Nanobody designs against a DUF1883 domain-containing protein

Target, the DUF1883 domain-containing protein from Alkalicoccus: MAQKQLYRYLREGDTLEVDADDEVQVYLMDLTNFRKYQSSQSFFRYGGKITRSPSRIKVPKTGPWYIVVNSSEHRKKPVHYTISFI

Starting nanobody, numbered sequentially along the chain: QVQLQESGGGLVQAGGSLRLSCTASGRTSSLNVMGWFRQAPGKDREFVAAIELFGDLADNAGSVKGRFTISRDNAKNTVYLQMNSLKPEDTAVYYCAAGRALFSTRPSAFDYWGQGTQVTVSS

Predicted starting complex, target first:
């Protein structure tokens, strides 16, 4: 499973839309929880495993956020996805 | 409006390397993602690689993983595709694309497209 991250300053009410054709995990975390995540500690996040498309993650407060993407890599078929604001 | 110009295609023998370039011009400030797609004769356009322009996210199709590397030079508004260990099945027209989505591997999410550059890999 490939792990990637984006760092963005977001405003309360911004909404991420995730559209995927197979399993993908998209987390939205503040800096504190991103550091816990990187250290394999208990952390809090918004979002999660995308089981229906499109799925939406609302930004709960203004500030810096990490958007973490974990996509499964099939031997036979790649996972295609889009992450955007709506 | 955004214009994309590809360069670097050509004819190469199997096992060889090529480096494709794509330079964006015009109103580029809204772009978040650039990438490469390819289309072989009689086949659908397929994802090759994409890179997020303001962070650490890049992704490659499984079929080119370990052989192709996408990178960017933001000062030049340019993305590159380094293509190593080329195989005859890599033969296609390679298209640069750019979009306003935060990231995508889907052609429908890319708003701007280059004219394409031919890559031909002989056996």
């Amino acid at each position: 499973m490939a792990q990637k991250q984006l760092y963005r300053y977001l405003r309360e009410g911004d909404t991420l839309e995730v559209d995927a054709d197979d399993e993908v995990q998209v987390y939205l975390m503040d800096l504190t929880n991103f550091r816990k995540y990187q250290s394999s500690q208990s952390f809090f996040r918004y979002g999660g495993k995308i089981t229906r498309s499109p799925s939406r993650i609302k930004v709960p407060k203004t500030g810096p956020w990490y958007i973490v993407v974990n996509s499964s890599e099939h031997r036979k078929k790649p996972v295609h996805y889009t992450i955007s604001f709506i | 409006q955004v214009q994309l110009q590809e360069s670097g295609g050509g004819l190469v023998q199997a096992g060889g390397s090529l480096r494709l370039s794509c330079t964006a011009s015009g109103r580029t400030s809204s772009l978040n993602v650039m990438g490469w797609f390819r289309q072989a004769p009689g086949k659908d356009r397929e994802f090759v690689a994409a890179i997020e322009l303001f962070g650490d996210l890049a992704d490659n199709a499984g079929s080119v993983k370990g052989r192709f590397t996408i990178s960017r030079d933001n000062a030049k508004n340019t993305v590159y595709l380094q293509m190593n260990s080329l195989k005859p099945e890599d033969t296609a027209v390679y298209y640069c694309a750019a979009g306003r989505a935060l990231f995508s591997t889907r052609p429908s999410a890319f708003d701007y497209w280059g004219q394409g550059t031919q890559v031909t890999v002989s056996s």

All structures and binding outcomes here come from computation, not from experiment.

1. What does S104K do in the binder's CDR3? Prediction: The swap is strongly disfavored by the calculation. Ser104 hydrogen-bonds to the target's Tyr81 backbone and to Thr82, against which it also rests. With lysine, no reliable pose emerges, perhaps because a long, charged side chain cannot fit so close to the target strand.

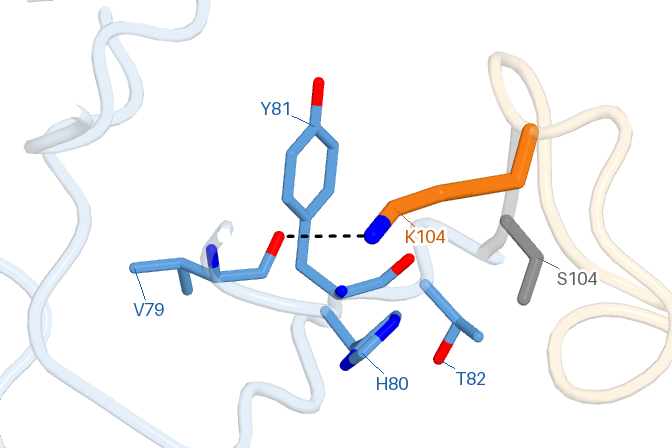
S104K beside target Tyr81 and Thr82, with the old side chain gray, the new one orange and target residues blue. The close-ups each come from a single predicted structure, whose polar contacts are dashed; the description keeps to bonds found in a majority of the models.

2. What about F103M/S104R, neighbors in CDR3? Prediction: The pair is expected to diminish binding. The binder's Phe103 lies against target Tyr81 and makes a backbone hydrogen bond with Ile83, but the new design cannot be placed with confidence. Another long residue at 104 is a plausible cause, though the swaps are not separated.

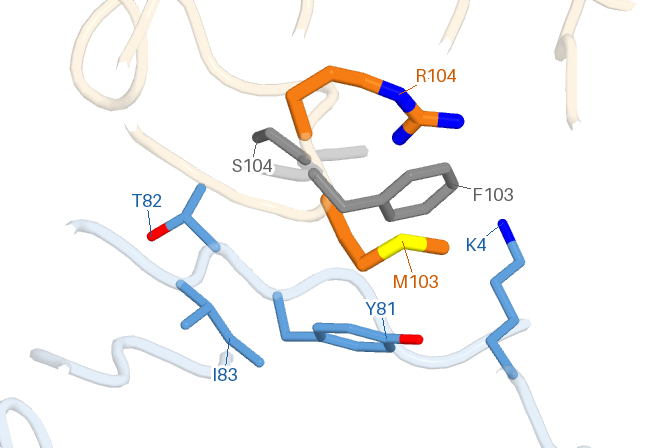
F103M/S104R with target Tyr81, Thr82 and Ile83.

3. How does D56F fare in CDR2? Prediction: The calculation is essentially indifferent. The binder's Asp56 only grazes target Gln5, and phenylalanine finds no lasting partner. The starting design remains the parent.

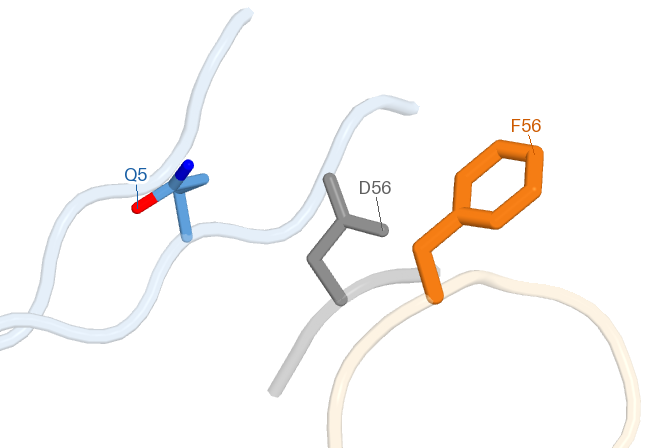
D56F near target Gln5.

4. What follows from L102P in CDR3? Prediction: Modelled binding falls sharply. The binder's Leu102 nestles against target Ile83 and Phe85 and forms a backbone hydrogen bond with Ile83. Proline has no amide hydrogen and restricts the backbone, which may spoil this strand-like pairing and explain why no dependable pose is found.

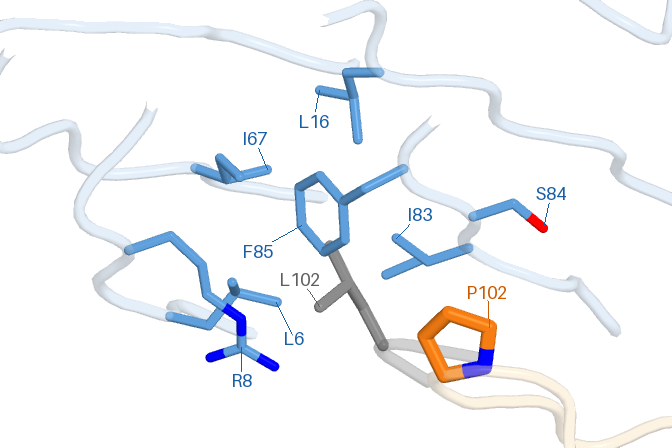
L102P with target Ile83 and Phe85.

5. What is the effect of F54I in CDR2? Prediction: It is favored by the calculation and becomes the parent. The binder's Phe54 merely brushes target Arg8, and isoleucine makes no persistent contact. Elsewhere, binder Thr105 now packs against target His80, and binder Arg106 gains a hydrogen bond to the target's Asp19 backbone. The benefit seems indirect, and the local contacts do not explain it.

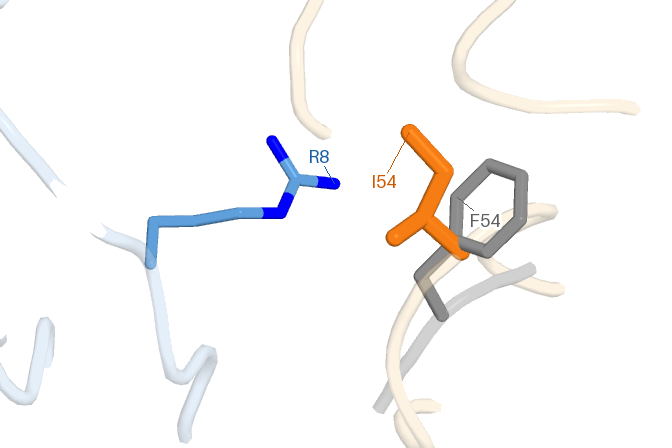
F54I near target Arg8.

6. How does the parent respond to A101L in CDR3? Prediction: The calculation heavily disfavors it. The binder's Ala101 lightly touches target Thr82, Ile83 and Ser84, while leucine presses against Thr82 and Ser84. Despite some new contacts elsewhere, binder Phe47 and Thr105 stop packing against target His80, and binder Arg106 loses its bond to the Asp19 backbone. The extra bulk may shift the loop.

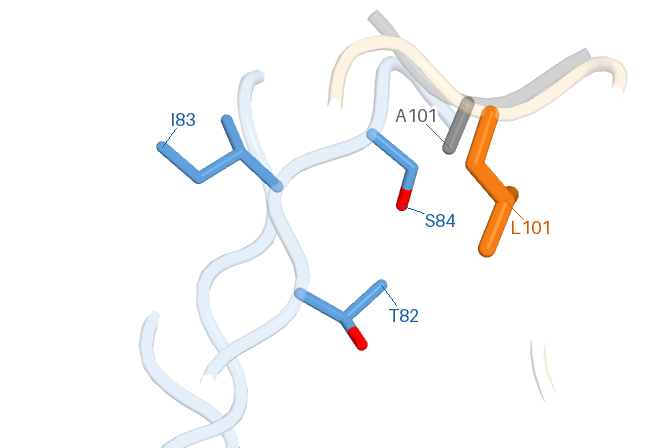
A101L with target Thr82, Ile83 and Ser84.

7. What happens with T105F/R106K in CDR3? Prediction: This design is expected to bind far more weakly. The binder's Thr105 hydrogen-bonds to target His80 and the Tyr81 backbone, and Arg106 forms a salt bridge with target Asp19. No convincing pose survives. Phenylalanine lacks threonine's hydroxyl and lysine offers fewer hydrogen-bond donors than arginine, so either could be responsible.

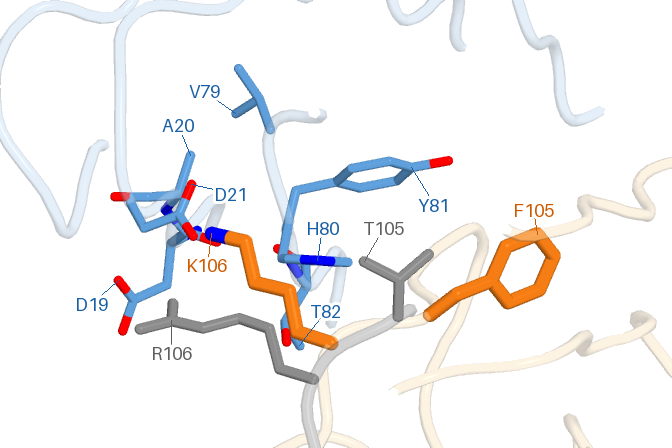
T105F/R106K laid onto the parent's pose, with target Asp19, His80 and Tyr81.

8. What about G55S/A109G, in CDR2 and CDR3 respectively? Prediction: Together they are expected to boost binding, and both pass into the parent. The binder's Gly55 has no stable contact, whereas serine meets target Leu6 and hydrogen-bonds to the Tyr7 backbone. Binder Ala109 rests on target Thr82, which glycine hardly reaches. Binder Ile54 and Leu102 also gain contact with target Arg8, and Leu102 with Leu6. This design alone cannot show which swap helps.

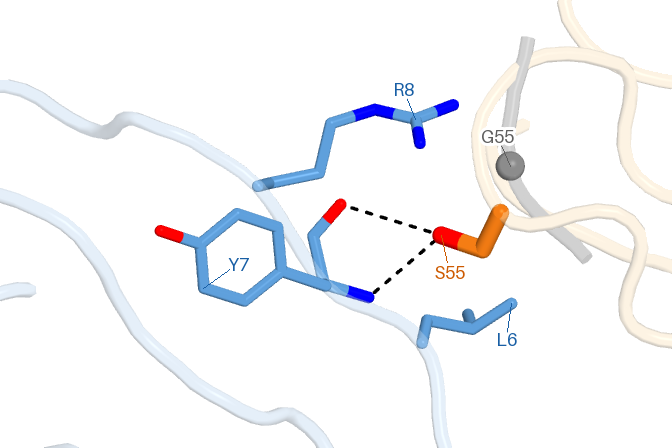
G55S with target Leu6, Tyr7 and Arg8.

9. How does R106Y fare in CDR3? Prediction: Computed binding drops steeply. Tyrosine still lies against target His80 and Tyr81 and finds a hydrogen bond to the Asp21 backbone, but it cannot keep arginine's salt bridge with Asp19. Binder Phe47 and Thr105 also lose their packing against His80. The charge pair probably helps anchor this end of the loop.

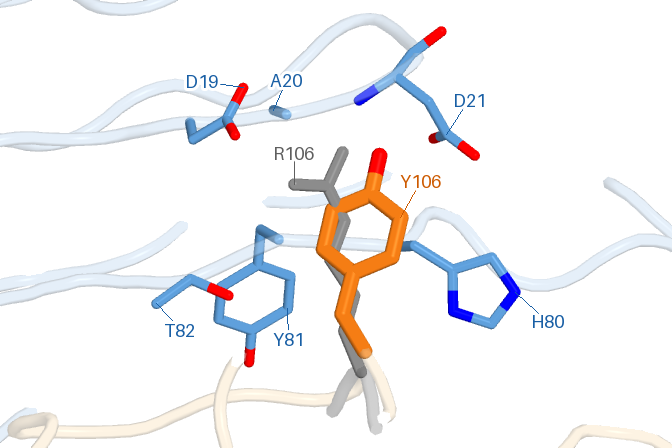
R106Y with target Asp19, Asp21, His80 and Tyr81.

10. What comes of D59S/F103Q, in CDR2 and CDR3? Prediction: The pair is strongly disfavored by the calculation. Binder Ser59 still touches target Lys4 but lacks aspartate's salt bridge. Binder Gln103 keeps the backbone bond to target Ile83 but gives up phenylalanine's contact with Tyr81. Some packing against target Lys4 and His80 disappears elsewhere too. Lost charge, lost aromatic surface or both may be the cause.

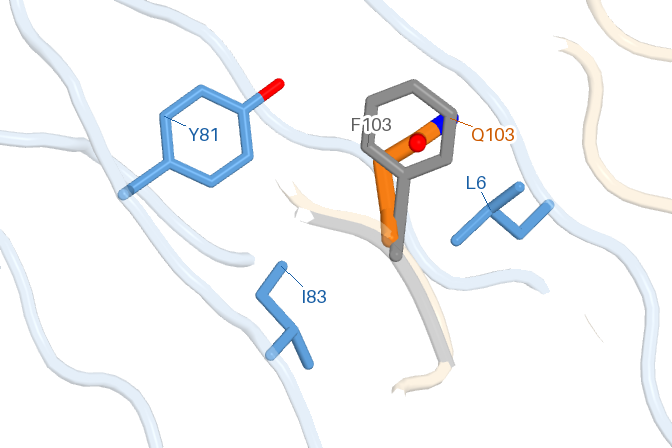
F103Q with target Leu6, Tyr81 and Ile83.

11. What does S55K/L57I do in CDR2? Prediction: Expected binding is about unchanged, so neither swap is kept. Binder Lys55 leans on target Tyr7, replacing serine's hydrogen bond and Leu6 contact. Binder Ile57 touches only target Lys4, where leucine also reaches Gln5 and Leu6. The salt bridge from binder Asp59 to Lys4 goes, while the backbone of binder Ala58 gains a bond to Lys4. Gains and losses may cancel.

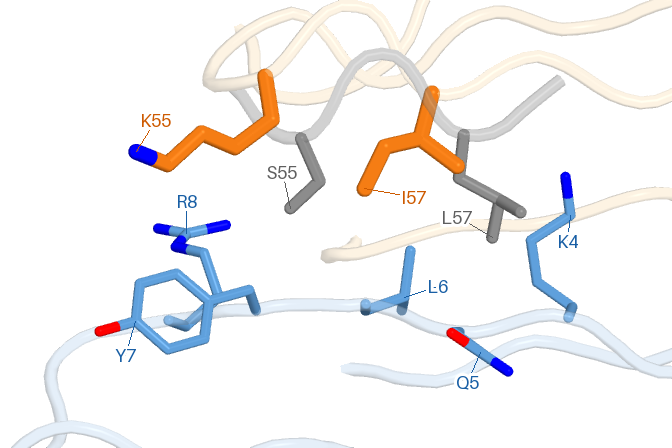
S55K/L57I along target Lys4 to Arg8.

12. What about S104N in CDR3? Prediction: The swap is expected to diminish binding greatly. Asparagine can form hydrogen bonds, yet no trustworthy pose replaces the one in which serine bonds to target Tyr81 and Thr82. All three replacements tried here are larger than serine, suggesting that space is tight.

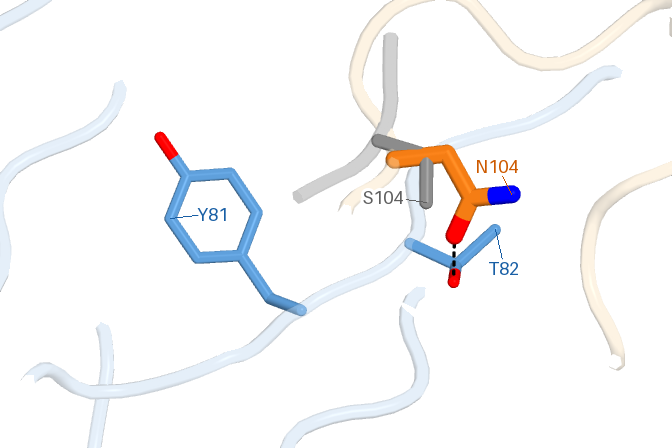
S104N beside target Tyr81 and Thr82.

13. What is the effect of S55G, returning this CDR2 position to glycine? Prediction: The calculation favors it, and it becomes the parent. Serine's contacts with target Leu6 and Tyr7 vanish, as do the extra contacts of binder Ile54 and Leu102, so contacts do not explain the gain. Glycine may simply suit the loop's shape. This design differs from design 5 only by A109G, which therefore earns the credit for the improvement over that design.

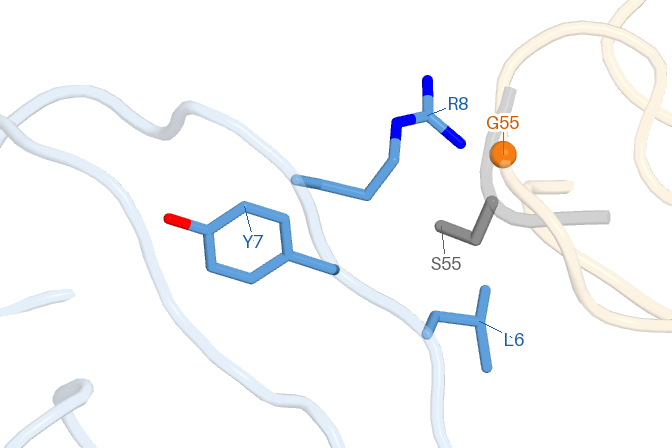
S55G with target Leu6, Tyr7 and Arg8.

14. How does F103L fare in CDR3? Prediction: Binding is expected to weaken. Like phenylalanine, leucine touches target Leu6 and Tyr81 and keeps the backbone bond to Ile83, although binder Phe47 loses contact with target His80. The broad aromatic ring may fill this site better.

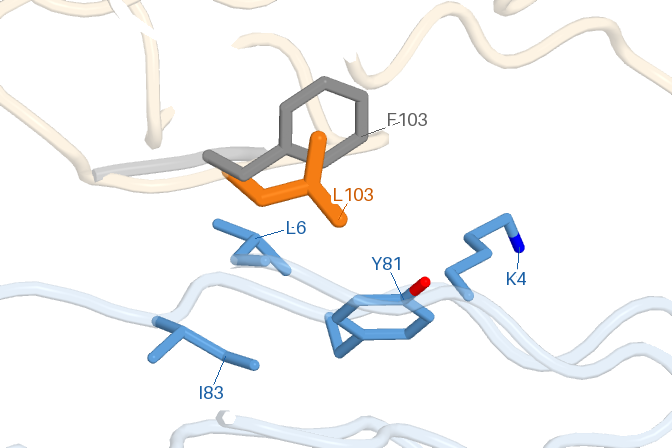
F103L with target Leu6, Tyr81 and Ile83.

15. What happens with T105Q in CDR3? Prediction: It is neither favored nor disfavored, and the parent stays. Glutamine keeps the bonds to the target's Tyr81 backbone and packs against His80 and Tyr81, but loses threonine's hydrogen bonds to His80. Binder Ser104 loses its bond to Tyr81, while binder Arg106 gains a salt bridge with target Asp21, possibly compensating.

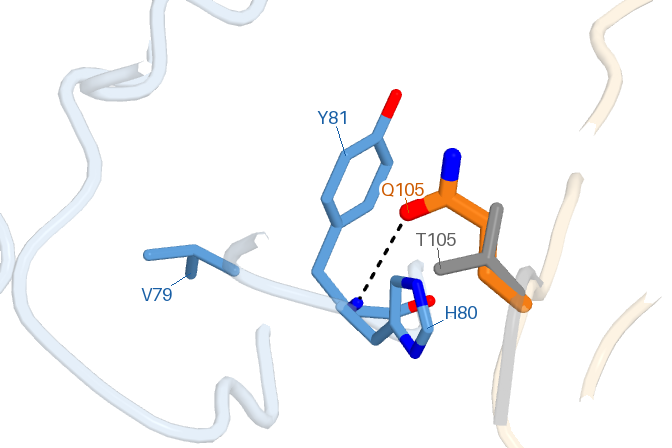
T105Q with target Val79, His80 and Tyr81.

16. What does L57I/T105Q do across CDR2 and CDR3? Prediction: The combination is disfavored by the calculation. Binder Gln105 makes the same contacts as before. Binder Ile57 trades leucine's packing against target Lys4 and Leu6 for Gln5, and binder Phe103 loses contact with target Tyr81. Since T105Q alone is neutral, L57I appears costly in this setting, though it passed without a net penalty alongside S55K.

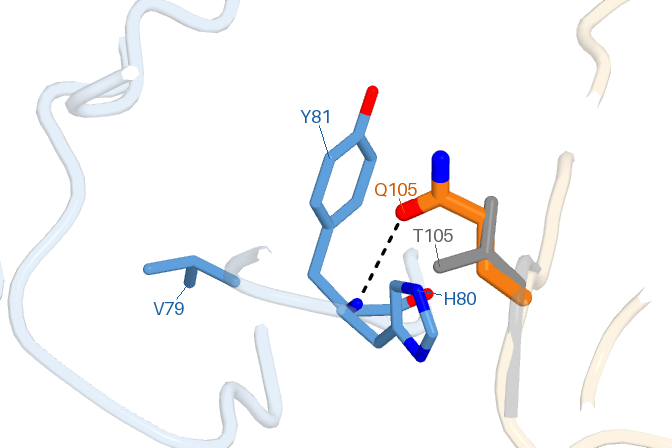
T105Q with target Val79, His80 and Tyr81.

The best design overall is design 13, carrying F54I/A109G. It has a confidently modelled interface and is predicted to bind far better than the starting nanobody.

Its sequence: QVQLQESGGGLVQAGGSLRLSCTASGRTSSLNVMGWFRQAPGKDREFVAAIELIGDLADNAGSVKGRFTISRDNAKNTVYLQMNSLKPEDTAVYYCAAGRALFSTRPSGFDYWGQGTQVTVSS

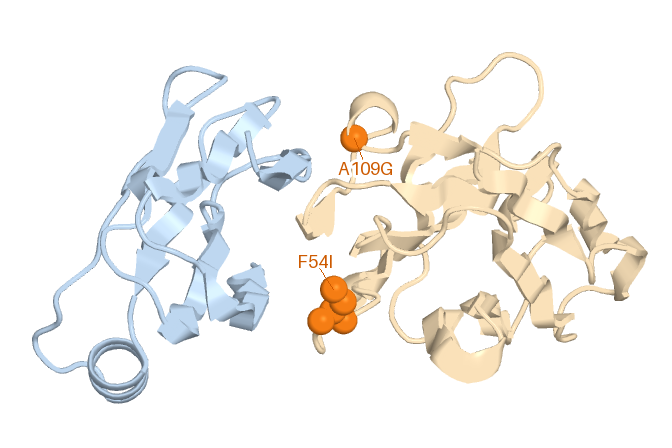
The final complex, with the target pale blue, the binder pale orange and side chains that differ from the start as orange spheres.

What does this target want from a binder? The predictions favor a CDR3 that runs along target His80 to Phe85, held by backbone hydrogen bonds. On the binder, that means hydrophobic Leu102 against Ile83 and Phe85, aromatic Phe103 against Leu6 and Tyr81, small Ser104 bonding to Tyr81 and Thr82, polar threonine or glutamine at 105, and Arg106 paired with Asp19. Framework Phe47 rests on target His80. In CDR2, Leu57 covers target Lys4 and Leu6, while acidic Glu52 and Asp59 meet target Arg8 and Lys4, though neither acid is tested alone.

At the margins, the predictions favor isoleucine at binder position 54 and glycine at 55 and 109. They argue against proline at 102, added bulk at 101 or 104, replacing the ring at 103 and removing the charge at 106. Extra contacts alone do not promise better predicted binding.